# Mutations in an antibody Fv designed against a CENP-V/GFA domain-containing protein

The target was a CENP-V/GFA domain-containing protein from Gammaproteobacteria.

Target sequence (residues cited without a prefix): MYASCLCGQVKLVIKTAFISSSICHCQQCQKSHGAASAAYGVALKSEVEWLSGKKRVRKFASSERVRRGFCKDCGTNIYFYHKDHPNHLDIPLAILDTKPNLTPQCHIFVDSKVGWDPILDDLPQHAQSC

Starting Fv (heavy chain H: and light chain L:, each numbered sequentially): VH: QVQLVQSGAEVKKPGASVKVSCKASGYNFLQHLLHWVRQAPGQGLEWMGRINPRNGGAKYAPRLQDRVTMTRDTSTSTVYMELSSLRSEDTAVYYCARIRGPSDAYWGQGTTVTVSS VL: DVVMTQSPLSLPVTLGQPASISCKSSQSLLLFRAGNSLNWFQQRPGQSPRRLIYEGSKRDSGVPDRFSGSGSGTDFTLKISRVEAEDVGVYYCMQNLRRPFTFGQGTRLEIK

Folding the sequences together gives this model.
Amino acid sequence: MYASCLCGQVKLVIKTAFISSSICHCQQCQKSHGAASAAYGVALKSEVEWLSGKKRVRKFASSERVRRGFCKDCGTNIYFYHKDHPNHLDIPLAILDTKPNLTPQCHIFVDSKVGWDPILDDLPQHAQSC
Amino acid sequence: QVQLVQSGAEVKKPGASVKVSCKASGYNFLQHLLHWVRQAPGQGLEWMGRINPRNGGAKYAPRLQDRVTMTRDTSTSTVYMELSSLRSEDTAVYYCARIRGPSDAYWGQGTTVTVSS
Amino acid sequence: DVVMTQSPLSLPVTLGQPASISCKSSQSLLLFRAGNSLNWFQQRPGQSPRRLIYEGSKRDSGVPDRFSGSGSGTDFTLKISRVEAEDVGVYYCMQNLRRPFTFGQGTRLEIK
């Protein structure tokens, strides 16, 4: 699966299928993406190959244990990283240039869901993550 | 406060159809799926399907998909379940419910449908 | 379809004593990092079902703390620490991971 930022400076490939995929409704995801929610695929960090522009990715510590990488030139969110899962890198599905090999399986942090964007699919909904 | 109020009991002959209504109140009707679940006398619960009230799109349990139709009327905040080609084994209490997410813990009062010759 | 199997199907209990109900699924209900899609319902005689537990272990609003859910993946347990007379009824587990949503057969709890 290929992914890139809006300006094209950051390019990467995810070499294996996502382990899991979810739609996150937490406030950090809402603010980071300027959106009602954000869909992620969980990749093994070792299976993410940076094709170009890795040095253009800046990290933001949105909490003590969370780092969010974004393109410094266009602002595109590239990854989510949690220190409790050091071998994983979570990739926003929206930056994929190809179809994801695993689509979202559930909604998480629905306790923080915005009131104006209803969930009307059949996916499981969880109040928080596990 | 959330309420799901269903239509009254029905008695039908085999081969007929029944249409049960469920009127929702106390929440935004367009923001939550509504499900139908039935319970035959002395039996467990069987999920029949659900309807998306925003666009009317429905999904059905495979065992019933040839005989069940779910619709809604957004002007009255009402969903309908119609079961055709009724058989005696369709005798049950039919419930509408919100049962999917953390905030989904509401059931209608149930509608008894009796199919007898 | 995900098959949900409850045991026991009949559970006579002495007032004030604990009760335990098992629910097993034919497929894992655990999504990585998201949790379990397993619910417990109580149906008192003549009433609609009422949710007690969601996500395997989270107590619904207004449910007494004598009810608890535990387990993960394929094996789940509902416990009542001290059974009261109002607990008489049928208890169902339900999975909402995949359509069709499926229920266990039910466990009838009675006071002996």

All structures and binding outcomes described here were predicted computationally, and none was measured.

## Round 1: H:Leu33 to Pro

Proline at H:33 had a strongly negative predicted effect, and the starting design remained the reference. The leucine had packed against Leu120, whereas the mutant could not be placed reliably on the target. Proline probably removed that hydrophobic contact and may also have distorted CDR-H1.

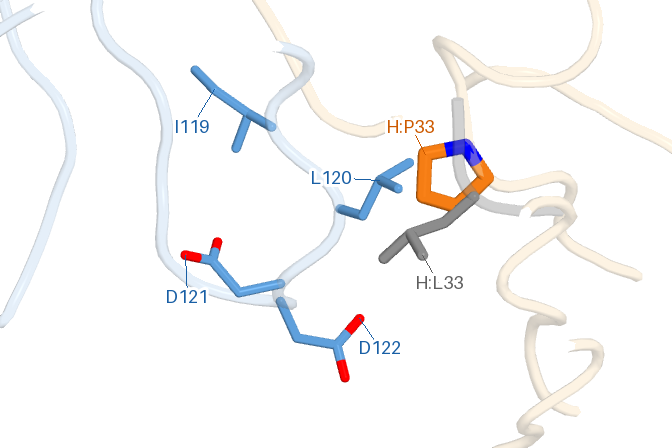
H:Leu33 to Pro, with the old side chain in gray, the new one in orange and target residues Ile119 through Asp122 in blue. Here and below, any dashes link polar atoms that lie close in one sampled model; only those that persist from model to model count as bonds in the text.

## Round 2: L:Arg33 to Lys

The modelled interface deteriorated sharply with lysine at L:33. The arginine had formed a salt bridge with Asp90, hydrogen-bonded to His88, rested against Val42 and His85, and shared a backbone hydrogen bond with Cys130. Lysine kept the charge but gave no dependable pose, suggesting that the reach and hydrogen-bonding geometry of the guanidinium group mattered.

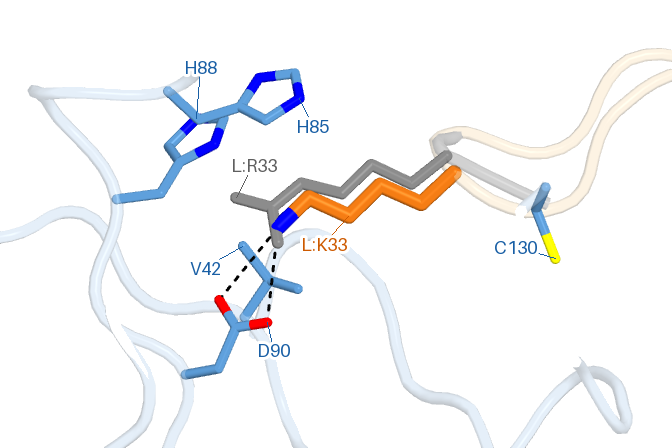
L:Arg33 to Lys, with Val42, His85, His88, Asp90 and Cys130.

## Round 3: H:Ser103 to Arg and L:Ser37 to Thr

The predicted effect of this pair was positive, and it became the reference. H:Ser103 had lacked a stable partner, but the longer, cationic arginine reached Asp111 in a salt bridge. L:Ser37 had only grazed Pro124 and His126, while threonine, with its extra methyl group, packed against Pro124. Either mutation or both could have supplied the gain.

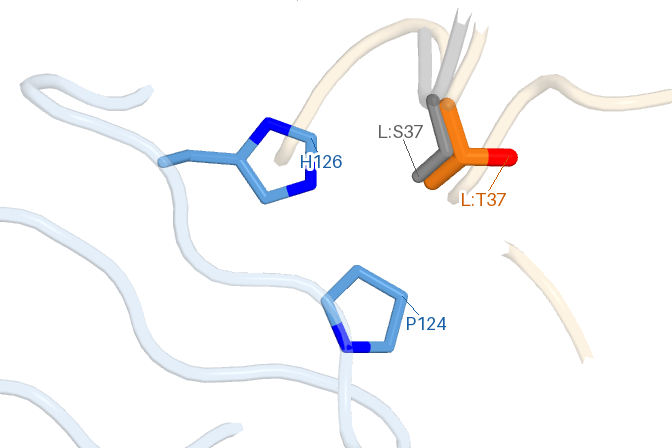
L:Ser37 to Thr, beside Pro124 and His126.

## Round 4: H:Asn52 to Phe and L:Ala34 to Glu

Together these mutations made the modelled interface deteriorate greatly, and both were dropped. H:Asn52 had lain against Leu120, and L:Ala34 had contacted His126 through packing and its own backbone hydrogen bond. No credible complex emerged, perhaps because one or both sites lacked room for a larger side chain.

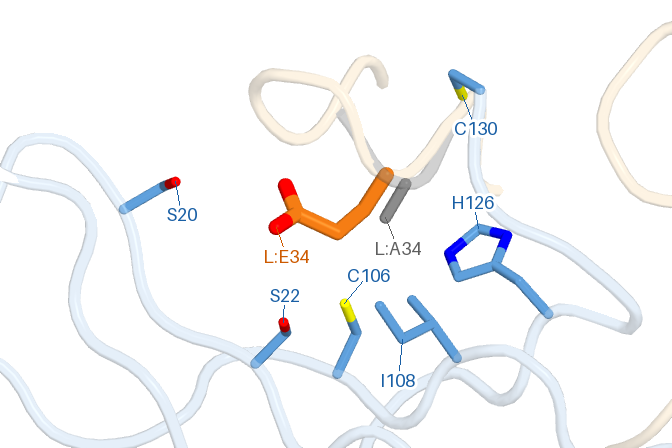
L:Ala34 to Glu, with Cys106, Ile108, His126 and Cys130.

## Round 5: H:Gly101 to Tyr and L:Gly35 to Ile

Replacing both glycines had a large negative predicted effect. H:Gly101 had sat at the edge of contact with Gln125, as had L:Gly35 with His126 and Cys130. The mutant's position on the target was uncertain. Crowding or altered loop geometry was plausible, but neither mutation was tested alone.

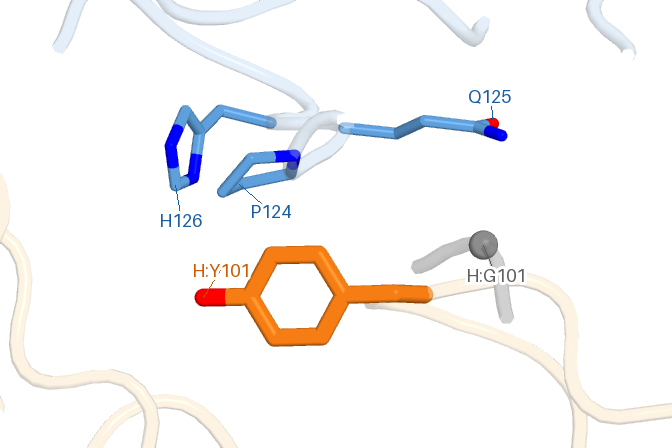
H:Gly101 to Tyr, near Pro124, Gln125 and His126.

## Round 6: L:Ala34 to Gln and L:Thr37 to Met

With these longer CDR-L1 side chains, the modelled interface deteriorated severely. Alanine and threonine had fitted against His126 and Pro124, respectively, and their replacement left no reliable binding mode. As in round 4, excess bulk at L:34 was a possible cause.

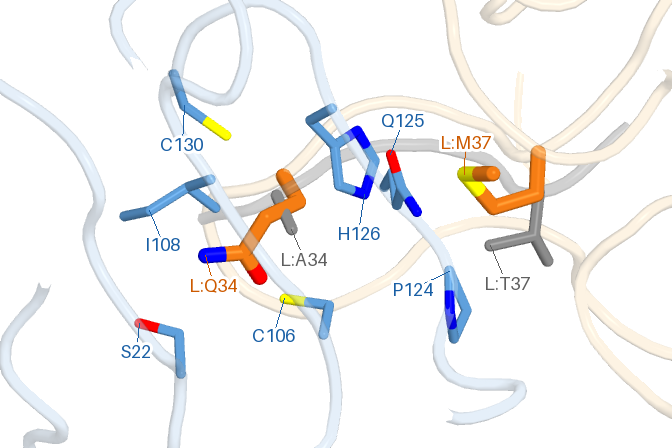
L:Ala34 to Gln and L:Thr37 to Met, with Pro124, His126 and Cys130.

## Round 7: L:Arg33 to Tyr

The predicted effect of tyrosine at L:33 was strongly negative. The arginine's network around His88 and Asp90 gave way to an unresolved pose. A neutral ring could not supply the salt bridge, and alongside the lysine result this suggested a need for both charge and shape.

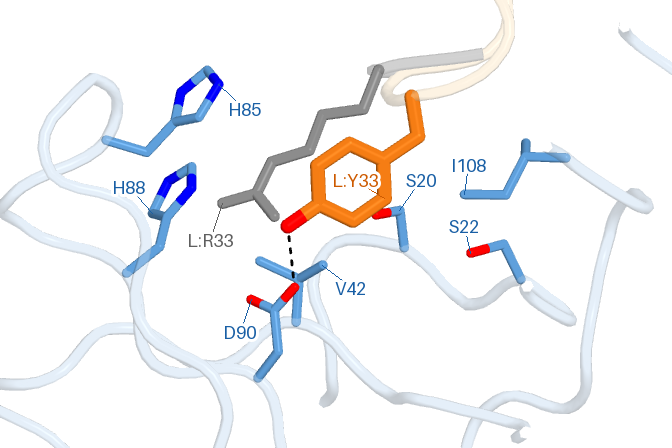
L:Arg33 to Tyr, among Val42, His85, His88 and Asp90.

## Round 8: H:Arg50 to Tyr and L:Phe101 to Ser

The modelled interface deteriorated with this pair, leaving the round 3 reference in place. H:Tyr50 packed against Asp122 and hydrogen-bonded to it, but the arginine's salt bridge was gone, as was the faint contact of L:Phe101 with that aspartate. Elsewhere, H:Arg100 lost its hydrogen bond to the Leu123 backbone and L:Arg99 its packing against Asp122. Poorer charge complementarity may have contributed.

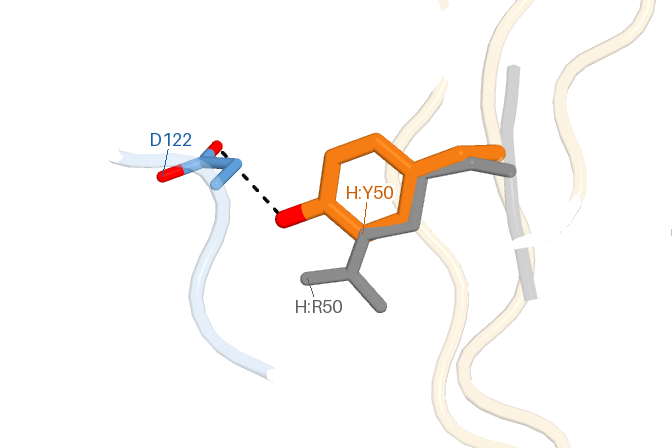
H:Arg50 to Tyr, beside Asp122.

## Round 9: H:Gly101 to Thr

Threonine at H:101 improved the modelled interface and was carried forward. Like glycine, it only brushed Gln125, so the contacts did not explain the gain. A small β-branched residue may have steadied CDR-H3 without the bulk of the tyrosine tried in round 5.

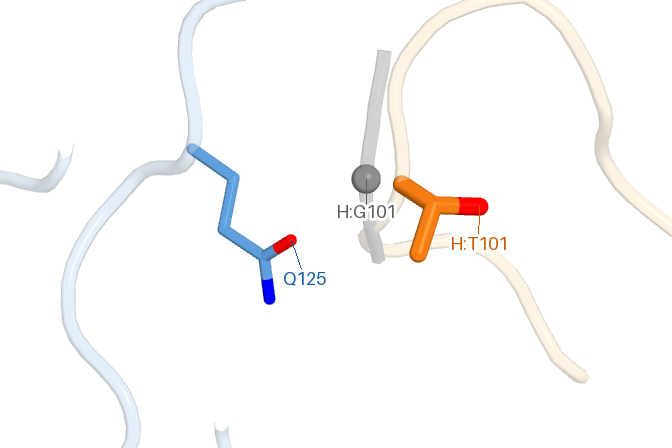
H:Gly101 to Thr, beside Gln125.

## Round 10: H:Asn28 to Thr and L:Asn96 to Phe

The predicted effect was roughly neutral, and the reference was kept. Neither residue at H:28 engaged the target consistently, and L:96 remained in marginal contact with Pro124.

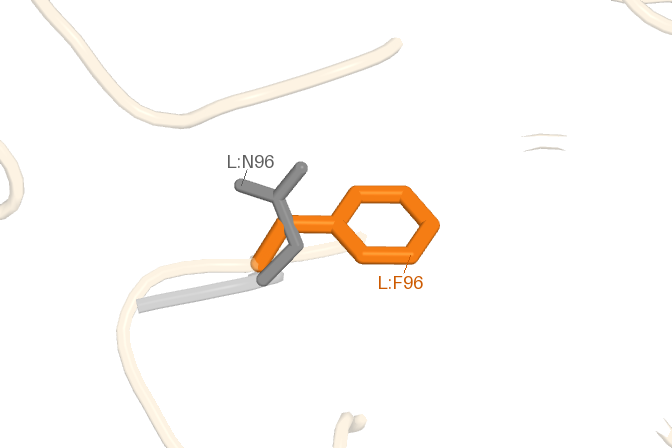
L:Asn96 to Phe, with no target residue near enough to be drawn.

## Round 11: H:Leu33 to Met, H:Arg50 to His, L:Phe32 to Asn and L:Glu55 to Tyr

This combination caused a steep deterioration of the modelled interface. H:Leu33 had packed against Leu120, H:Arg50 had paired with Asp122, L:Phe32 had covered Ile19, Ser20 and His88, and L:Glu55 had engaged His126 and the Ala127 backbone. With all four changed and no trustworthy pose, the loss could not be traced to any one.

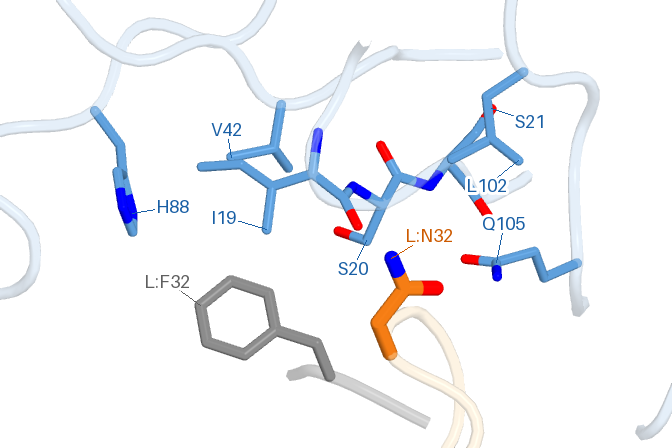
L:Phe32 to Asn, overlaid on the earlier design's pose, with Ile19, Ser20 and His88.

## Round 12: H:Asn28 to Thr, H:Arg100 to Leu, L:Tyr54 to Val and L:Asn96 to Phe

These four mutations had a positive predicted effect, and all entered the reference. L:Phe96 now packed against Pro124, and L:Glu55 gained a hydrogen bond to His126. H:Leu100 merely skimmed Gln125, giving up the arginine's salt bridge with Asp122 and hydrogen bonds to the Asp122 and Leu123 backbones. H:28 and the framework position L:54 had no lasting contacts before or after.

Because the H:28 and L:96 pair had been neutral in round 10, the gain apparently required H:Leu100, L:Val54 or both, perhaps by letting neighbouring residues settle differently.

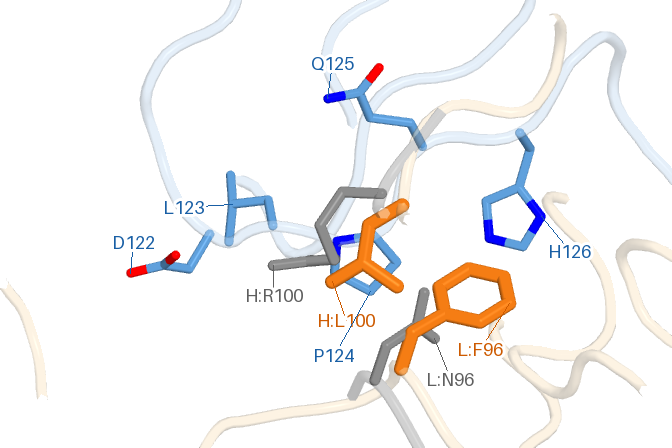
H:Arg100 to Leu and L:Asn96 to Phe, along Asp122 through His126.

## Round 13: H:Arg54 to Gln

Glutamine at H:54 left the modelled interface about as good as before and was not adopted. It retained the contact with Leu120 but lost that with Pro118, suggesting that neither the latter nor the charge was essential here.

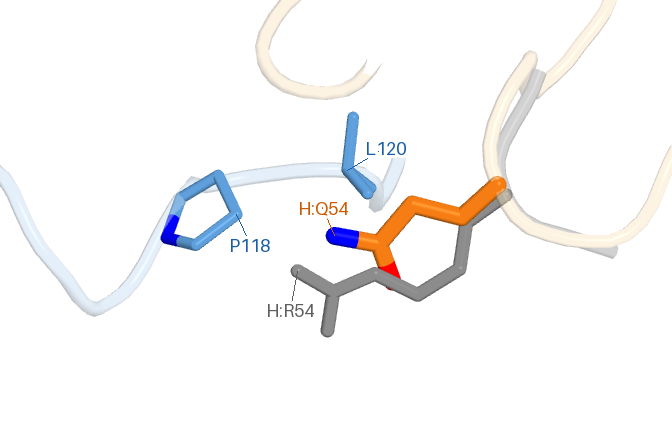
H:Arg54 to Gln, with Pro118 and Leu120.

## Round 14: H:Gln31 to Phe

Phenylalanine at H:31 had little predicted effect, so glutamine stayed. The ring exchanged a hydrogen bond to the Gly115 backbone for packing against Trp116 while keeping the Pro118 contact, apparently an even trade.

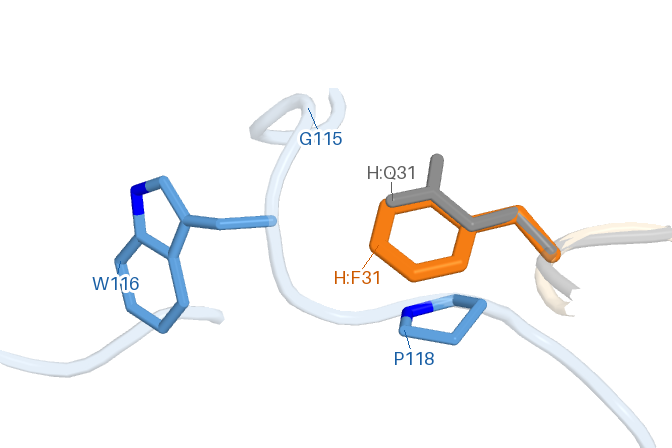
H:Gln31 to Phe, with Gly115, Trp116 and Pro118.

## Round 15: L:Thr37 to Ser and L:Phe96 to Asp

The modelled interface deteriorated greatly with these mutations. L:Ser37 still packed against Pro124 and added a hydrogen bond to His126. However, L:Asp96 scarcely reached Pro124, where the phenyl ring had rested, and L:Leu31 also lost its packing there. A carboxylate probably suited this nonpolar patch poorly, although its effect was not isolated.

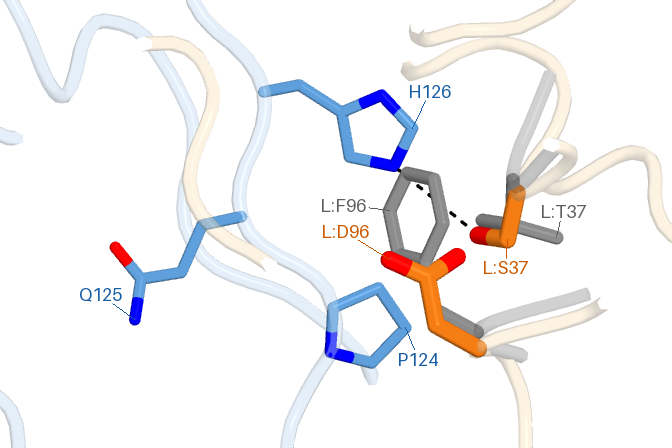
L:Thr37 to Ser and L:Phe96 to Asp, with Pro124, Gln125 and His126.

## Round 16: H:Thr101 to His, L:Phe32 to Asn, L:Arg33 to Gln and L:Glu55 to His

A strongly negative predicted effect followed these mutations. L:Gln33 made only glancing contacts in place of the arginine's network, and L:Asn32 replaced aromatic packing with a hydrogen bond to the Ile19 backbone. L:His55 stayed against His126 but hydrogen-bonded to the Gln125 backbone instead of His126 and Ala127, while H:His101 remained peripheral. L:Leu31 and L:Ala34 also lost packing against Cys106 and His126, respectively, consistent with a general loosening of CDR-L1.

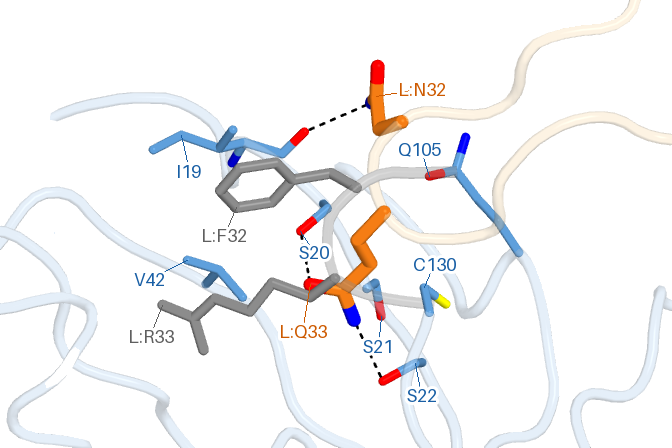
L:Arg33 to Gln and L:Phe32 to Asn, with Ile19, Ser20, Val42 and Cys130.

## Round 17: H:Gln31 to Ser, H:His32 to Asp, H:Pro102 to Leu and L:Phe32 to Ser

The modelled interface deteriorated drastically, and the set was discarded. H:Gln31 had engaged Gly115 and Pro118, H:His32 had grazed Leu120, and H:Pro102 had nestled against Val110 and Gln125 through Ala127. No convincing complex was obtained, possibly because the proline's fit or the L:Phe32 packing around Ile19 was lost.

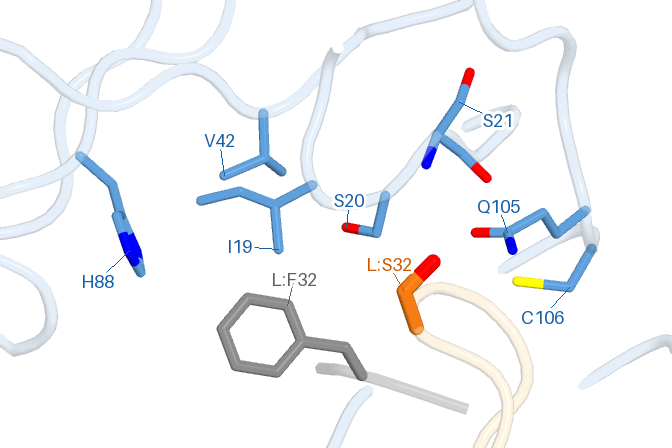
L:Phe32 to Ser, overlaid on the earlier design's pose, with Ile19, Ser20 and His88.

## Retained mutations and target preferences

The best design was the round 12 reference, whose modelled interface was confidently placed and greatly improved over the start. It carried H:Asn28 to Thr, H:Arg100 to Leu, H:Gly101 to Thr, H:Ser103 to Arg, L:Ser37 to Thr, L:Tyr54 to Val and L:Asn96 to Phe.

Final Fv: VH: QVQLVQSGAEVKKPGASVKVSCKASGYTFLQHLLHWVRQAPGQGLEWMGRINPRNGGAKYAPRLQDRVTMTRDTSTSTVYMELSSLRSEDTAVYYCARILTPRDAYWGQGTTVTVSS VL: DVVMTQSPLSLPVTLGQPASISCKSSQSLLLFRAGNTLNWFQQRPGQSPRRLIVEGSKRDSGVPDRFSGSGSGTDFTLKISRVEAEDVGVYYCMQFLRRPFTFGQGTRLEIK

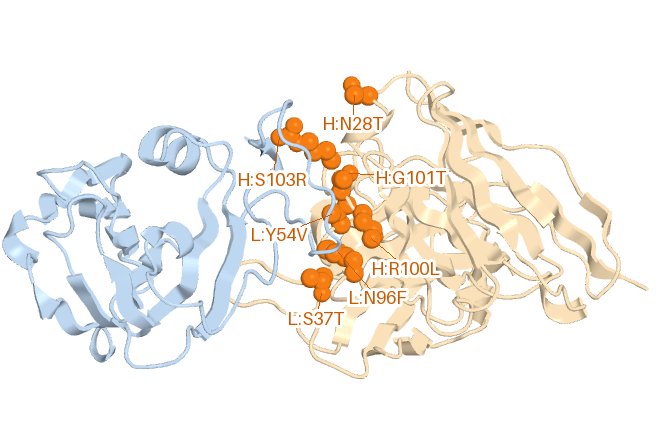
The final complex, with the target in pale blue, the binder in pale orange and side chains differing from the start as orange spheres.

The predictions most clearly favored arginine at L:33, facing His88 and Asp90. They also favored designs with arginines opposite Asp111 (H:103) and Asp122 (H:50 and L:99), although H:Arg100 was dispensable. Nonpolar packing came from H:Leu33 on Leu120, H:Pro102 near Val110, L:Phe32 near Ile19, and L:Leu31, L:Thr37 and L:Phe96 around Pro124. A small L:Ala34 and a hydrogen-bonding L:Glu55 held His126. Threonine was preferred to glycine at H:101, while H:31 and H:54 each tolerated a substitution.

The predictions disfavored proline at H:33 and even a conservative lysine at L:33. On the less direct evidence of combined mutations, they also argued against bulk at L:34, L:35 or L:37, small polar residues at L:32, aspartate at L:96 and loss of the charge at H:50.